# Sequence changes in a 92-residue minibinder against a Sulfurimonas chemoreceptor zinc-binding domain-containing protein

## Surface and starting design

The binder covers a helical surface with a greasy middle and charged surroundings. Basic side chains lie toward one end of the patch, and acidic ones line a neighboring helical stretch. The target is the chemoreceptor zinc-binding domain-containing protein from Sulfurimonas, and the sequence used here may be one domain of it.

Target sequence: MTKKEVLKAIEHAYEYHVDQMEKVTHLVNGEKVKNPTPRMPNECEFGRWLYGDASRIKGLLGIRFYKNMELIHEFWHIQYEKIYEIYYEHDQEKGLLTKILHHRHRLSKEEFEEAQHYYKDLKQATEDLLEVLTASKRRIIALKERMFLNID

Starting binder sequence: GKLSKKEKREKDRRNRKLFRKILKEFLEATEKISDSAFEELHKAFKQYRNSFLDIIEKDEDDDDDDDEAFEKLQKIVSDFAKFASDFVKKNQ

In silico complex, binder last:
């Protein structure tokens, strides 16, 4: 990969998580989300990059930035999983008739408040992740082009 | 006694706040040390994290009200904070 391609990948990873955070914001505000963020860390586009191309260039990204991204991203998905369960899997306790008659889920006050706690943690994790991506990008910008010559 | 569904959610929320605190302390410490020291701190953090998660797993299997588990989790967070602080001083 060239320096330009690495910078584009970091910028794409940044924008991807901004977009996923926006999707979750819409979800917790009661809006429908057409393509929900994947539940598993390794299934989302960021995770596929992190465990794919990014894992082959940890030294260029900065090994501490890479490992911090990994930890923050795992934590992000832990919070997201709870939000996902609240909004998409609460129906396990409902009877068949209720599921048939109600197409949209409406949260109880308790469920809404619980989701808000996870949402706050998710938002902070997003900010932490974006900060580490920015730091890694600054490192890449400072590297000379020749550092990328043998990366394929 | 058995915890209500609401009490289980409150316990989970409390435990997640502690977990976030230990993660934040780790991340802040990594900003203050050299690259050569990072791997040792990272390995230590994962050991504390694994101990934390093990207590949660055991507590989830025991439906009894268990302030003991919460105290153990608080101790892990405090012990890591102390470890990280000392580690940063040694590796600046």
């Amino acid at each position: 990969m060239t320096k330009k391609e690495v910078l584009k990948a970091i910028e794409h990873a940044y924008e991807y998580h901004v977009d996923q955070m926006e999707k979750v914001t819409h979800l917790v505000n009661g809006e429908k989300v057409k393509n929900p963020t994947p539940r598993m860390p390794n299934e989302c586009e960021f995770g596929r990059w992190l465990y794919g191309d990014a894992s082959r260039i940890k030294g260029l990204l900065g090994i501490r930035f890479y490992k911090n991204m990994e930890l923050i991203h795992e934590f992000w998905h832990i919070q997201y999983e709870k939000i996902y369960e609240i909004y998409y899997e609460h129906d396990q306790e409902k009877g068949l008739l209720t599921k048939i008659l109600h197409h949209r889920h409406r949260l109880s006050k308790e469920e809404f408040e619980e989701a808000q706690h996870y949402y706050k943690d998710l938002k902070q994790a997003t900010e932490d992740l974006l900060e580490v991506l920015t730091a890694s990008k600054r490192r890449i910008i400072a590297l000379k082009e020749r550092m990328f010559l043998n990366i394929d | 006694g058995k915890l209500s569904k609401k009490e289980k959610r409150e316990k989970d929320r409390r435990n997640r706040k502690l977990f976030r605190k230990i993660l934040k302390e780790f991340l802040e410490a990594t900003e203050k040390i050299s690259d050569s020291a990072f791997e040792e701190l990272h390995k230590a953090f994962k050991q504390y994290r694994n101990s934390f998660l093990d207590i949660i797993e055991k507590d989830e299997d025991d439906d009894d009200d268990d302030d003991e588990a919460f105290e153990k989790l608080q101790k892990i967070v405090s012990d890591f904070a102390k470890f990280a602080s000392d580690f940063v001083k040694k590796n600046q």

The structures and the outcomes described here were all computed; nothing was measured, and whether any of these designs binds is unknown.

On the target, L71, I72, F75 and I78 form the nonpolar center. R64, K67 and K82 supply positive charge, while E110, E114, D121, D128 and E131 supply negative charge. The binder meets this surface with two helices. In helix 1, F19, L23, F26 and L27 faced the nonpolar center, and K5 and R9 reached acidic target residues. T30 and I33 lay near target R64. In helix 2, D35 and E39 paired with target R64 and K67, F38 lay against the same two residues, and F45 contacted L71.

Each design below carried one mutation and was compared with the incumbent, the best design up to that point.

## 1. D35->W

D35, at the start of binder helix 2, formed a salt bridge with target R64. The mutation replaced this small acid with a large, neutral aromatic residue.

The design scored far below the incumbent, which was retained. No reliable placement of the binder emerged, so there are no new contacts to interpret. A likely factor is the loss of the negative charge facing R64, although tryptophan's much greater size may also have contributed.

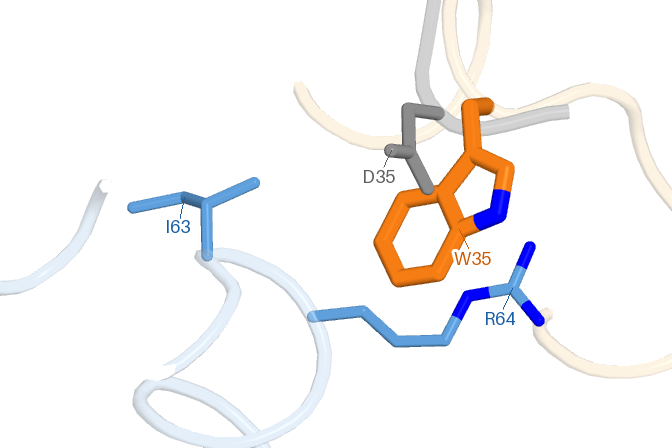
D35->W, with the target's I63 and R64 shown in blue, the old side chain in gray and the new one in orange. Throughout, dashed lines are the polar contacts of just the one model drawn; only those that persist from model to model count as bonds in the text.

## 2. F26->M

F26, in helix 1, packed against target L71. Methionine is also nonpolar, but it is flexible and has no aromatic ring.

The mutation was predicted to impair binding, and F26 stayed. The model gave no dependable pose for the variant. The result suggests that general greasiness was not enough here and that the ring itself may matter beside L71.

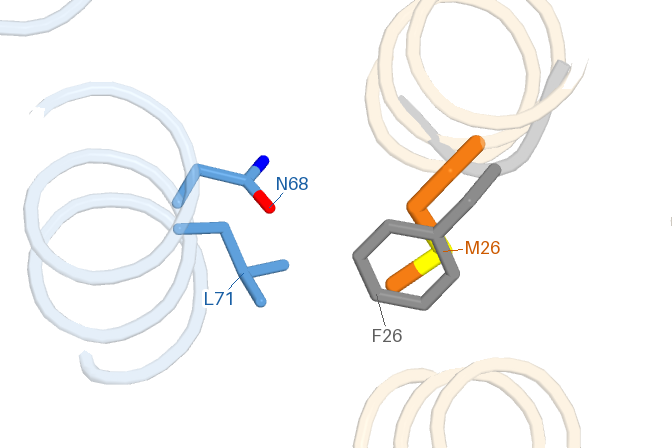
F26->M, drawn with the target's N68 and L71.

## 3. K5->A

K5, near the beginning of helix 1, made a salt bridge with target E93. Alanine removed both the charge and most of the side chain.

The design came out level with the incumbent in the prediction, so K5 was kept. A5 had no lasting contact with the target, while R16 of the binder gained a hydrogen bond to target Q79. The E93 salt bridge probably contributed little to the predicted binding, though the new R16 contact could have masked a small loss.

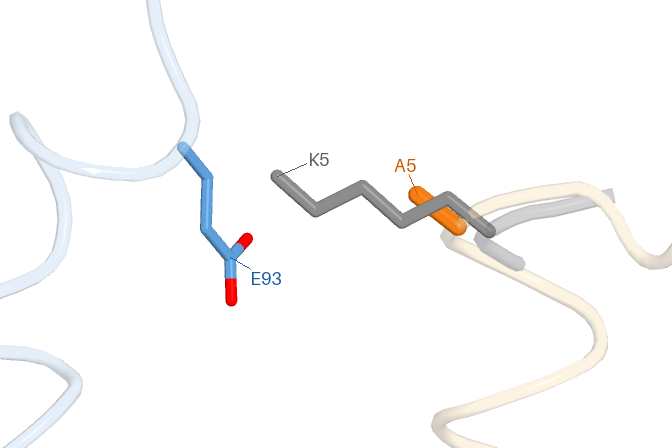
K5->A, drawn with the target's E93.

## 4. T30->I

T30, near the end of helix 1, made two hydrogen bonds: one from its backbone to target R64 and one to target N68. Isoleucine is similar in bulk but has no hydroxyl group.

This mutation was computed to be strongly unfavorable, and the incumbent stood. The binder could not be placed with confidence. Isoleucine's side chain cannot hydrogen-bond to N68, which may be part of the reason, but that single loss does not clearly account for so large a drop.

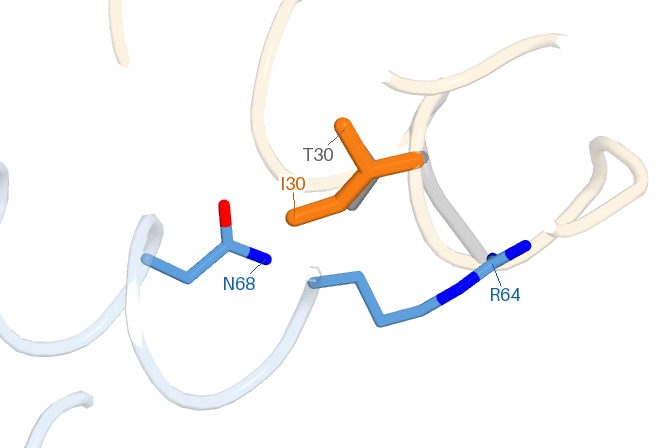
T30->I, with the variant laid onto the earlier design's pose and the target's R64 and N68 drawn.

## 5. R9->L

R9, in the first part of helix 1, both packed against target E114 and formed a salt bridge with it. Leucine offered nonpolar bulk without charge.

The predicted effect was neutral, and R9 remained. L9 still lay against E114. Elsewhere, K5 gained a salt bridge with target E111 and R16 a hydrogen bond to Q79. These gains may have offset the lost charge pairing, so the design does not show what that pairing was worth by itself.

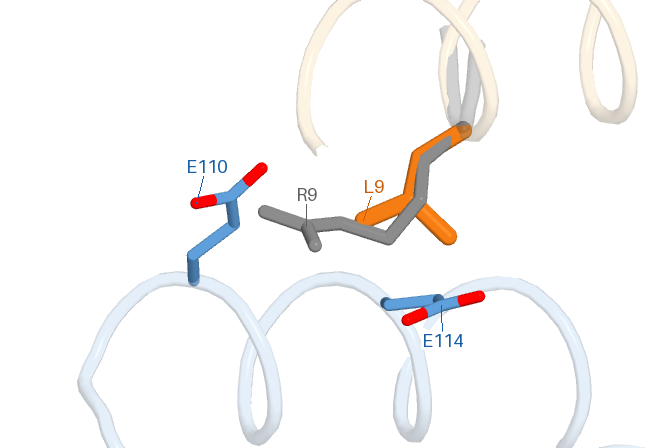
R9->L, drawn with the target's E110 and E114.

## 6. K5->T

This design returned to K5 and its salt bridge with target E93, now substituting a short, polar, uncharged residue.

It scored about the same as the incumbent, and the lysine was kept. T5 made no stable contact with the target, and no compensating contact appeared elsewhere. Together with K5->A, this supports the inference that the predicted binding depends little on the charge at this outer position.

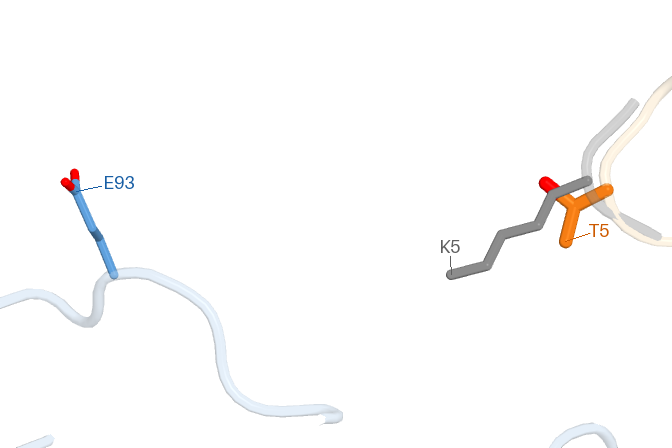
K5->T, drawn with the target's E93.

## 7. R9->M

At R9, which packed against and paired with target E114, methionine kept a long side chain but removed the positive charge.

No meaningful change was predicted, so the incumbent carried on. M9 preserved the packing against E114 and lost the salt bridge. No gains were seen elsewhere this time, which makes it more likely that the salt bridge was worth little in the prediction.

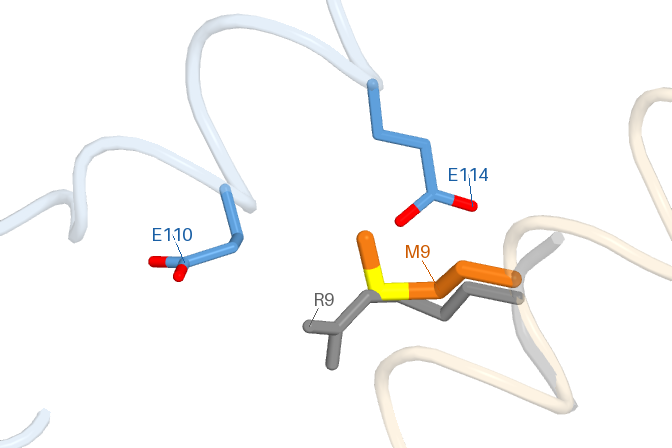
R9->M, drawn with the target's E110 and E114.

## 8. L27->N

L27, in helix 1, packed against target N68 and I72. Asparagine is slightly smaller and strongly polar.

The design came out far behind in the prediction, and L27 was retained. The variant had no trustworthy pose. A plausible reason is that a polar amide is poorly suited to a position beside nonpolar I72, even with N68 close by.

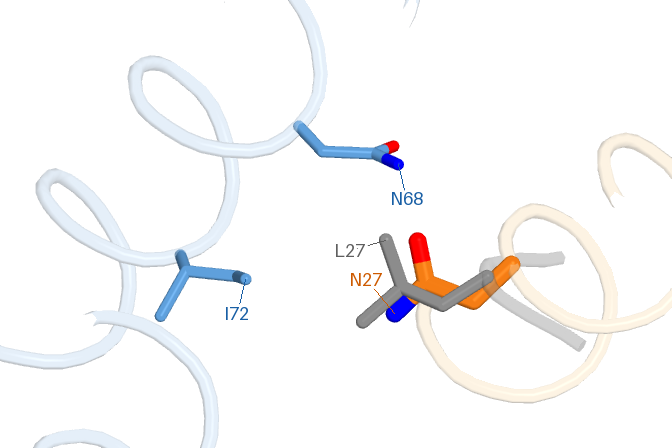
L27->N, drawn with the target's N68 and I72.

## 9. R9->V

The third substitution at R9 was valine, which is shorter than leucine or methionine and likewise uncharged. The arginine's contacts were still the packing and salt bridge with target E114.

Once again the prediction was essentially unchanged, and R9 stayed in place. V9 continued to touch E114. Three nonpolar residues of different shapes had now matched arginine, suggesting that this position tolerates the loss of charge.

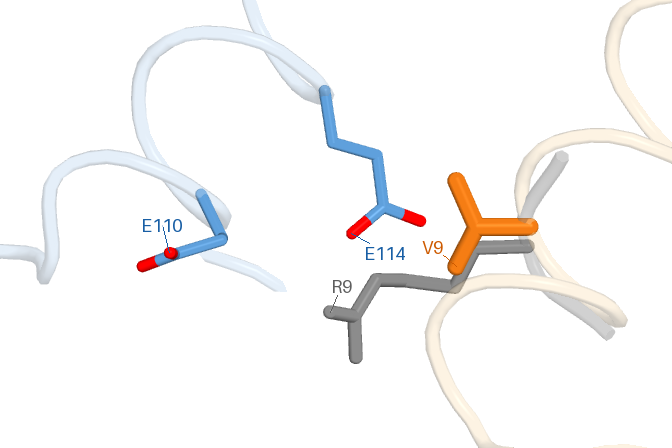
R9->V, drawn with the target's E110 and E114.

## 10. F19->L

F19, in the middle of helix 1, packed against target F75. Leucine is smaller and not aromatic, but it is still nonpolar.

The mutation was predicted to improve binding by a large margin, and the design became the new incumbent, carrying L19. L19 still packed against F75. The backbone of R13 gained a hydrogen bond to target Y118, while T30 lost its hydrogen bond to N68. A smaller nonpolar side chain evidently suffices beside F75 in the model, but these modest contact changes do not explain the size of the gain.

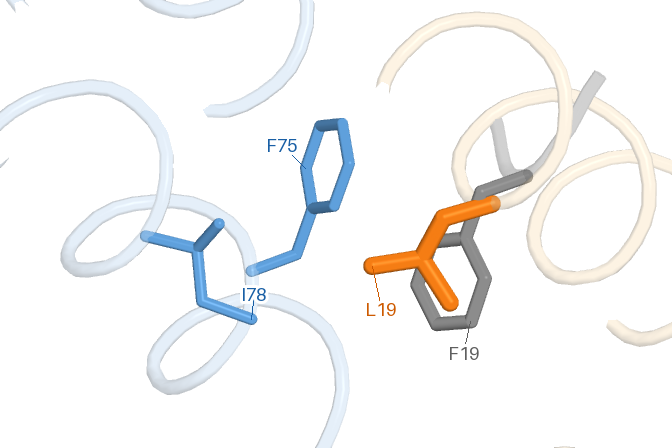
F19->L, drawn with the target's F75 and I78.

## 11. L23->Y

L23, one turn further along helix 1, also packed against target F75. Tyrosine brought an aromatic ring and a hydroxyl group.

This design scored below the incumbent, so L23 was kept. Y23 touched both L71 and F75, and L19 gained contact with I78, but R13 lost its backbone hydrogen bond to Y118. More contact did not mean a better prediction. The larger, more polar side chain may fit this nonpolar area less well, though the contacts alone do not prove it.

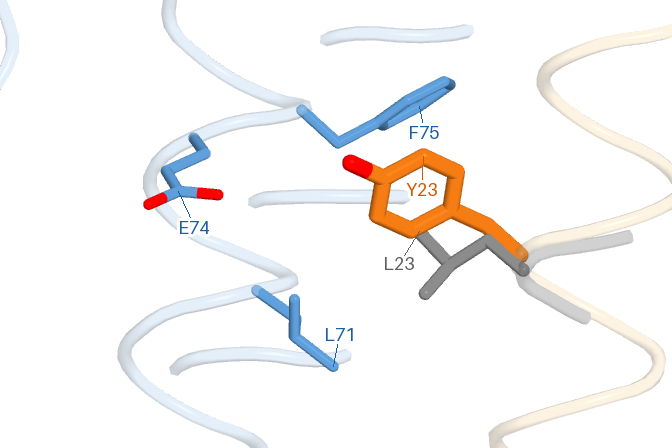
L23->Y, drawn with the target's L71, E74 and F75.

## 12. F38->Y

F38, in helix 2, packed against target R64 and K67. Tyrosine kept the aromatic ring and added a hydroxyl group.

The mutation was computed to be favorable, and Y38 joined L19 in the new incumbent. Y38 kept both earlier contacts, packed against N68 as well and formed a hydrogen bond to it. L19 gained contact with I78 and H42 with L71, while the R13 backbone hydrogen bond to Y118 disappeared. The added polar contact with N68 is a reasonable explanation for the improvement.

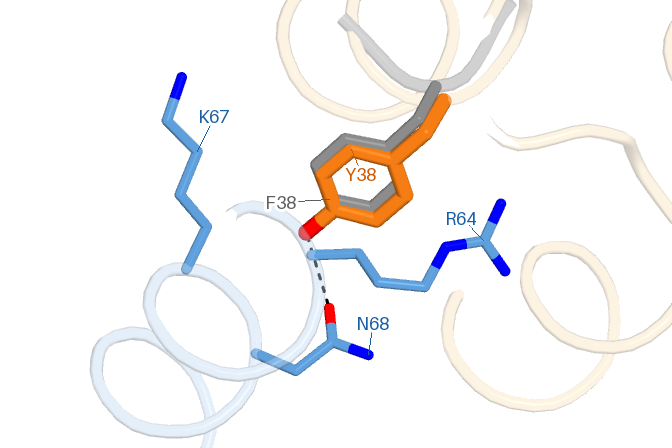
F38->Y, drawn with the target's R64, K67 and N68.

## 13. Q47->K

Q47, in helix 2, had no steady contact with the target. Lysine replaced its neutral polar side chain with a positively charged one.

The prediction barely moved, and Q47 was retained. K47 also made no lasting contact, which fits a position that has little direct part in the interface.

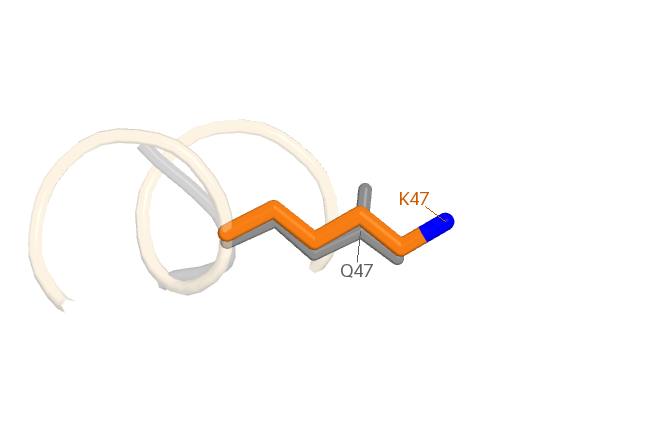
Q47->K, with no target residue close enough to be drawn.

## 14. R20->F

R20, in helix 1, packed against target F75 and D121 in the incumbent and also formed a salt bridge with D121. Phenylalanine gave up the charge for an aromatic ring.

The design came out ahead in the prediction and became the incumbent, with F20 added to L19 and Y38. F20 packed against F75, D121 and Q124. R16 gained a hydrogen bond to the backbone of I78, and K24 a salt bridge with D128; L19 lost its contact with I78 and H42 its contact with L71. Aromatic packing near F75 may have outweighed the lost charge pair, with the new polar contacts possibly helping.

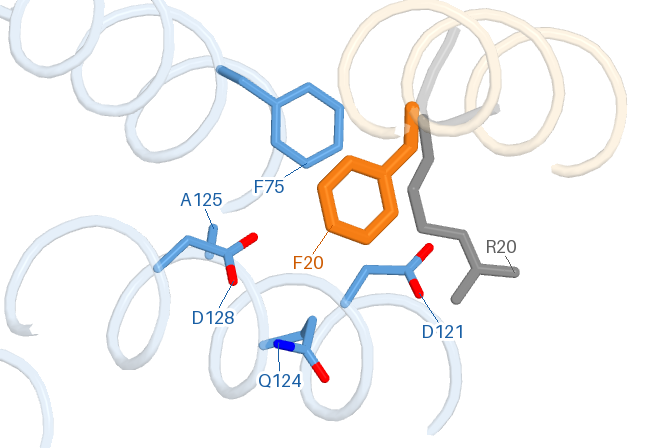
R20->F, drawn with the target's F75, D121, Q124, A125 and D128.

## 15. L23->Y

The same substitution was tried again at L23, now with F20 nearby. L23 still packed against target F75.

Tyrosine was again expected to hurt binding, and leucine stayed. Y23 reached L71 as well as F75, and R9 gained a salt bridge with E111. Neither addition rescued the design. The repeated result strengthens the inference that this position favors leucine over a larger side chain bearing a hydroxyl group.

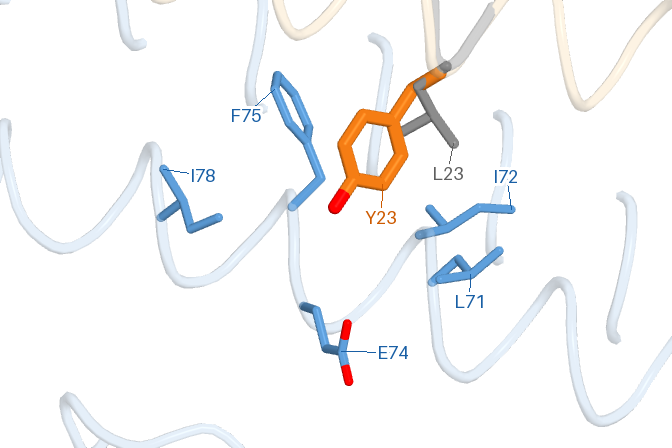
L23->Y in the updated incumbent, drawn with the target's L71, I72, E74, F75 and I78.

## 16. R9->L

Leucine was also retested at R9, where arginine continued to pack against and pair with target E114.

The design scored level with the incumbent, and R9 was kept. L9 packed against I86 and E114, and its backbone formed a hydrogen bond to Y118. K5 gained a hydrogen bond to H90 and a salt bridge with E111, while K6 packed against E110. Even this larger set of contacts brought no predicted advantage, perhaps because contacts at this edge carry little weight.

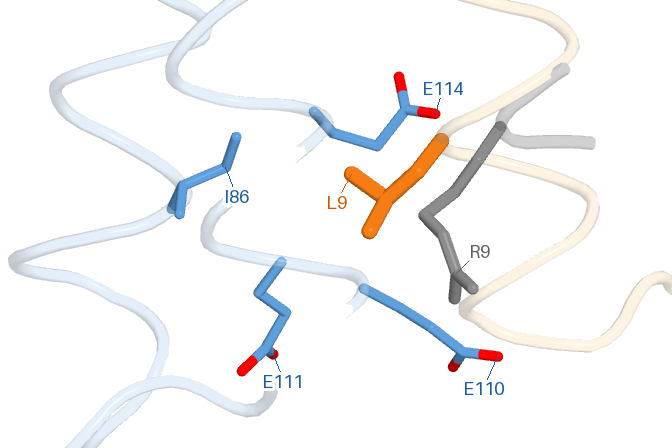
R9->L in the updated incumbent, drawn with the target's I86, E110, E111 and E114.

## 17. F26->L

F26 still packed against target L71. Leucine kept the position nonpolar but removed the aromatic ring.

The mutation was predicted to impair binding severely, and F26 was retained. L26 made only slight contact with N68 and L71. L27 gained contact with D128, T30 with R64, and D35 a salt bridge with R139. In exchange, R16 lost its hydrogen bond to the I78 backbone, F20 its packing against D121, and S34 its backbone hydrogen bond to R64. As with methionine, the missing ring is a likely contributor, though the wider rearrangement may also have mattered.

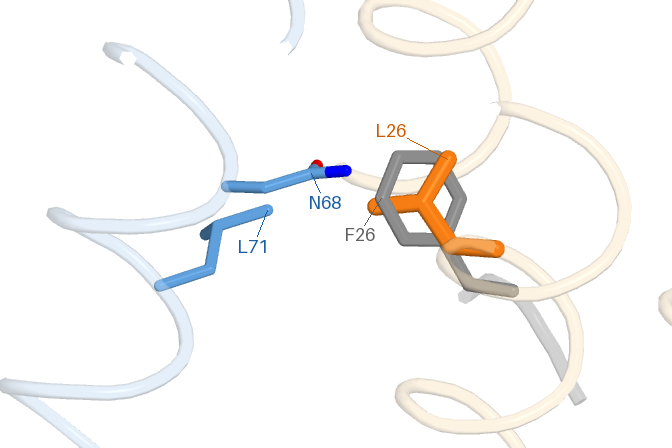
F26->L, drawn with the target's N68 and L71.

## Best design and what this target wants

The best design carried F19->L, F38->Y and R20->F, and was predicted to bind far better than the starting design.

Final binder sequence: GKLSKKEKREKDRRNRKLLFKILKEFLEATEKISDSAYEELHKAFKQYRNSFLDIIEKDEDDDDDDDEAFEKLQKIVSDFAKFASDFVKKNQ

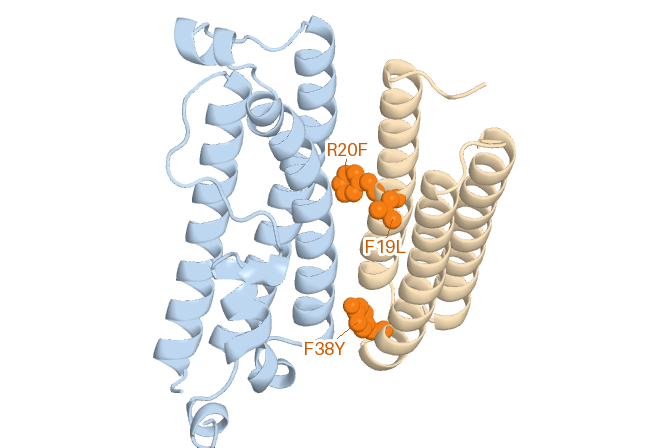
The whole final complex, with the target in pale blue, the binder in pale orange and the side chains that differ from the start as orange spheres.

The predictions favor a nonpolar stripe along binder helix 1, fitted to target L71, I72 and F75. Position 26 calls for phenylalanine, since both methionine and leucine fell behind. Position 23 favors leucine over tyrosine, and position 27 favors leucine over polar asparagine. Leucine at 19 and phenylalanine at 20 are also favored, although the contacts leave much of the gain at 19 unexplained.

Around that stripe, polarity should match the target. An aromatic residue with a hydroxyl group suits position 38, beside R64, K67 and N68. An acid at 35 suits R64, and tryptophan there is best avoided. Threonine is favored over isoleucine at 30, but its hydrogen bond to N68 is not a sufficient explanation, because that contact was also absent when F19->L improved the prediction.

Charge at the outer positions 5 and 9 appears optional: every replacement tried there was predicted to be neutral. Position 47 likewise offered no gain from added charge. The predictions therefore favor attention to the central packing and the R64–N68 region before extra salt bridges at the edge, and they caution against judging a mutation by how many contacts it adds.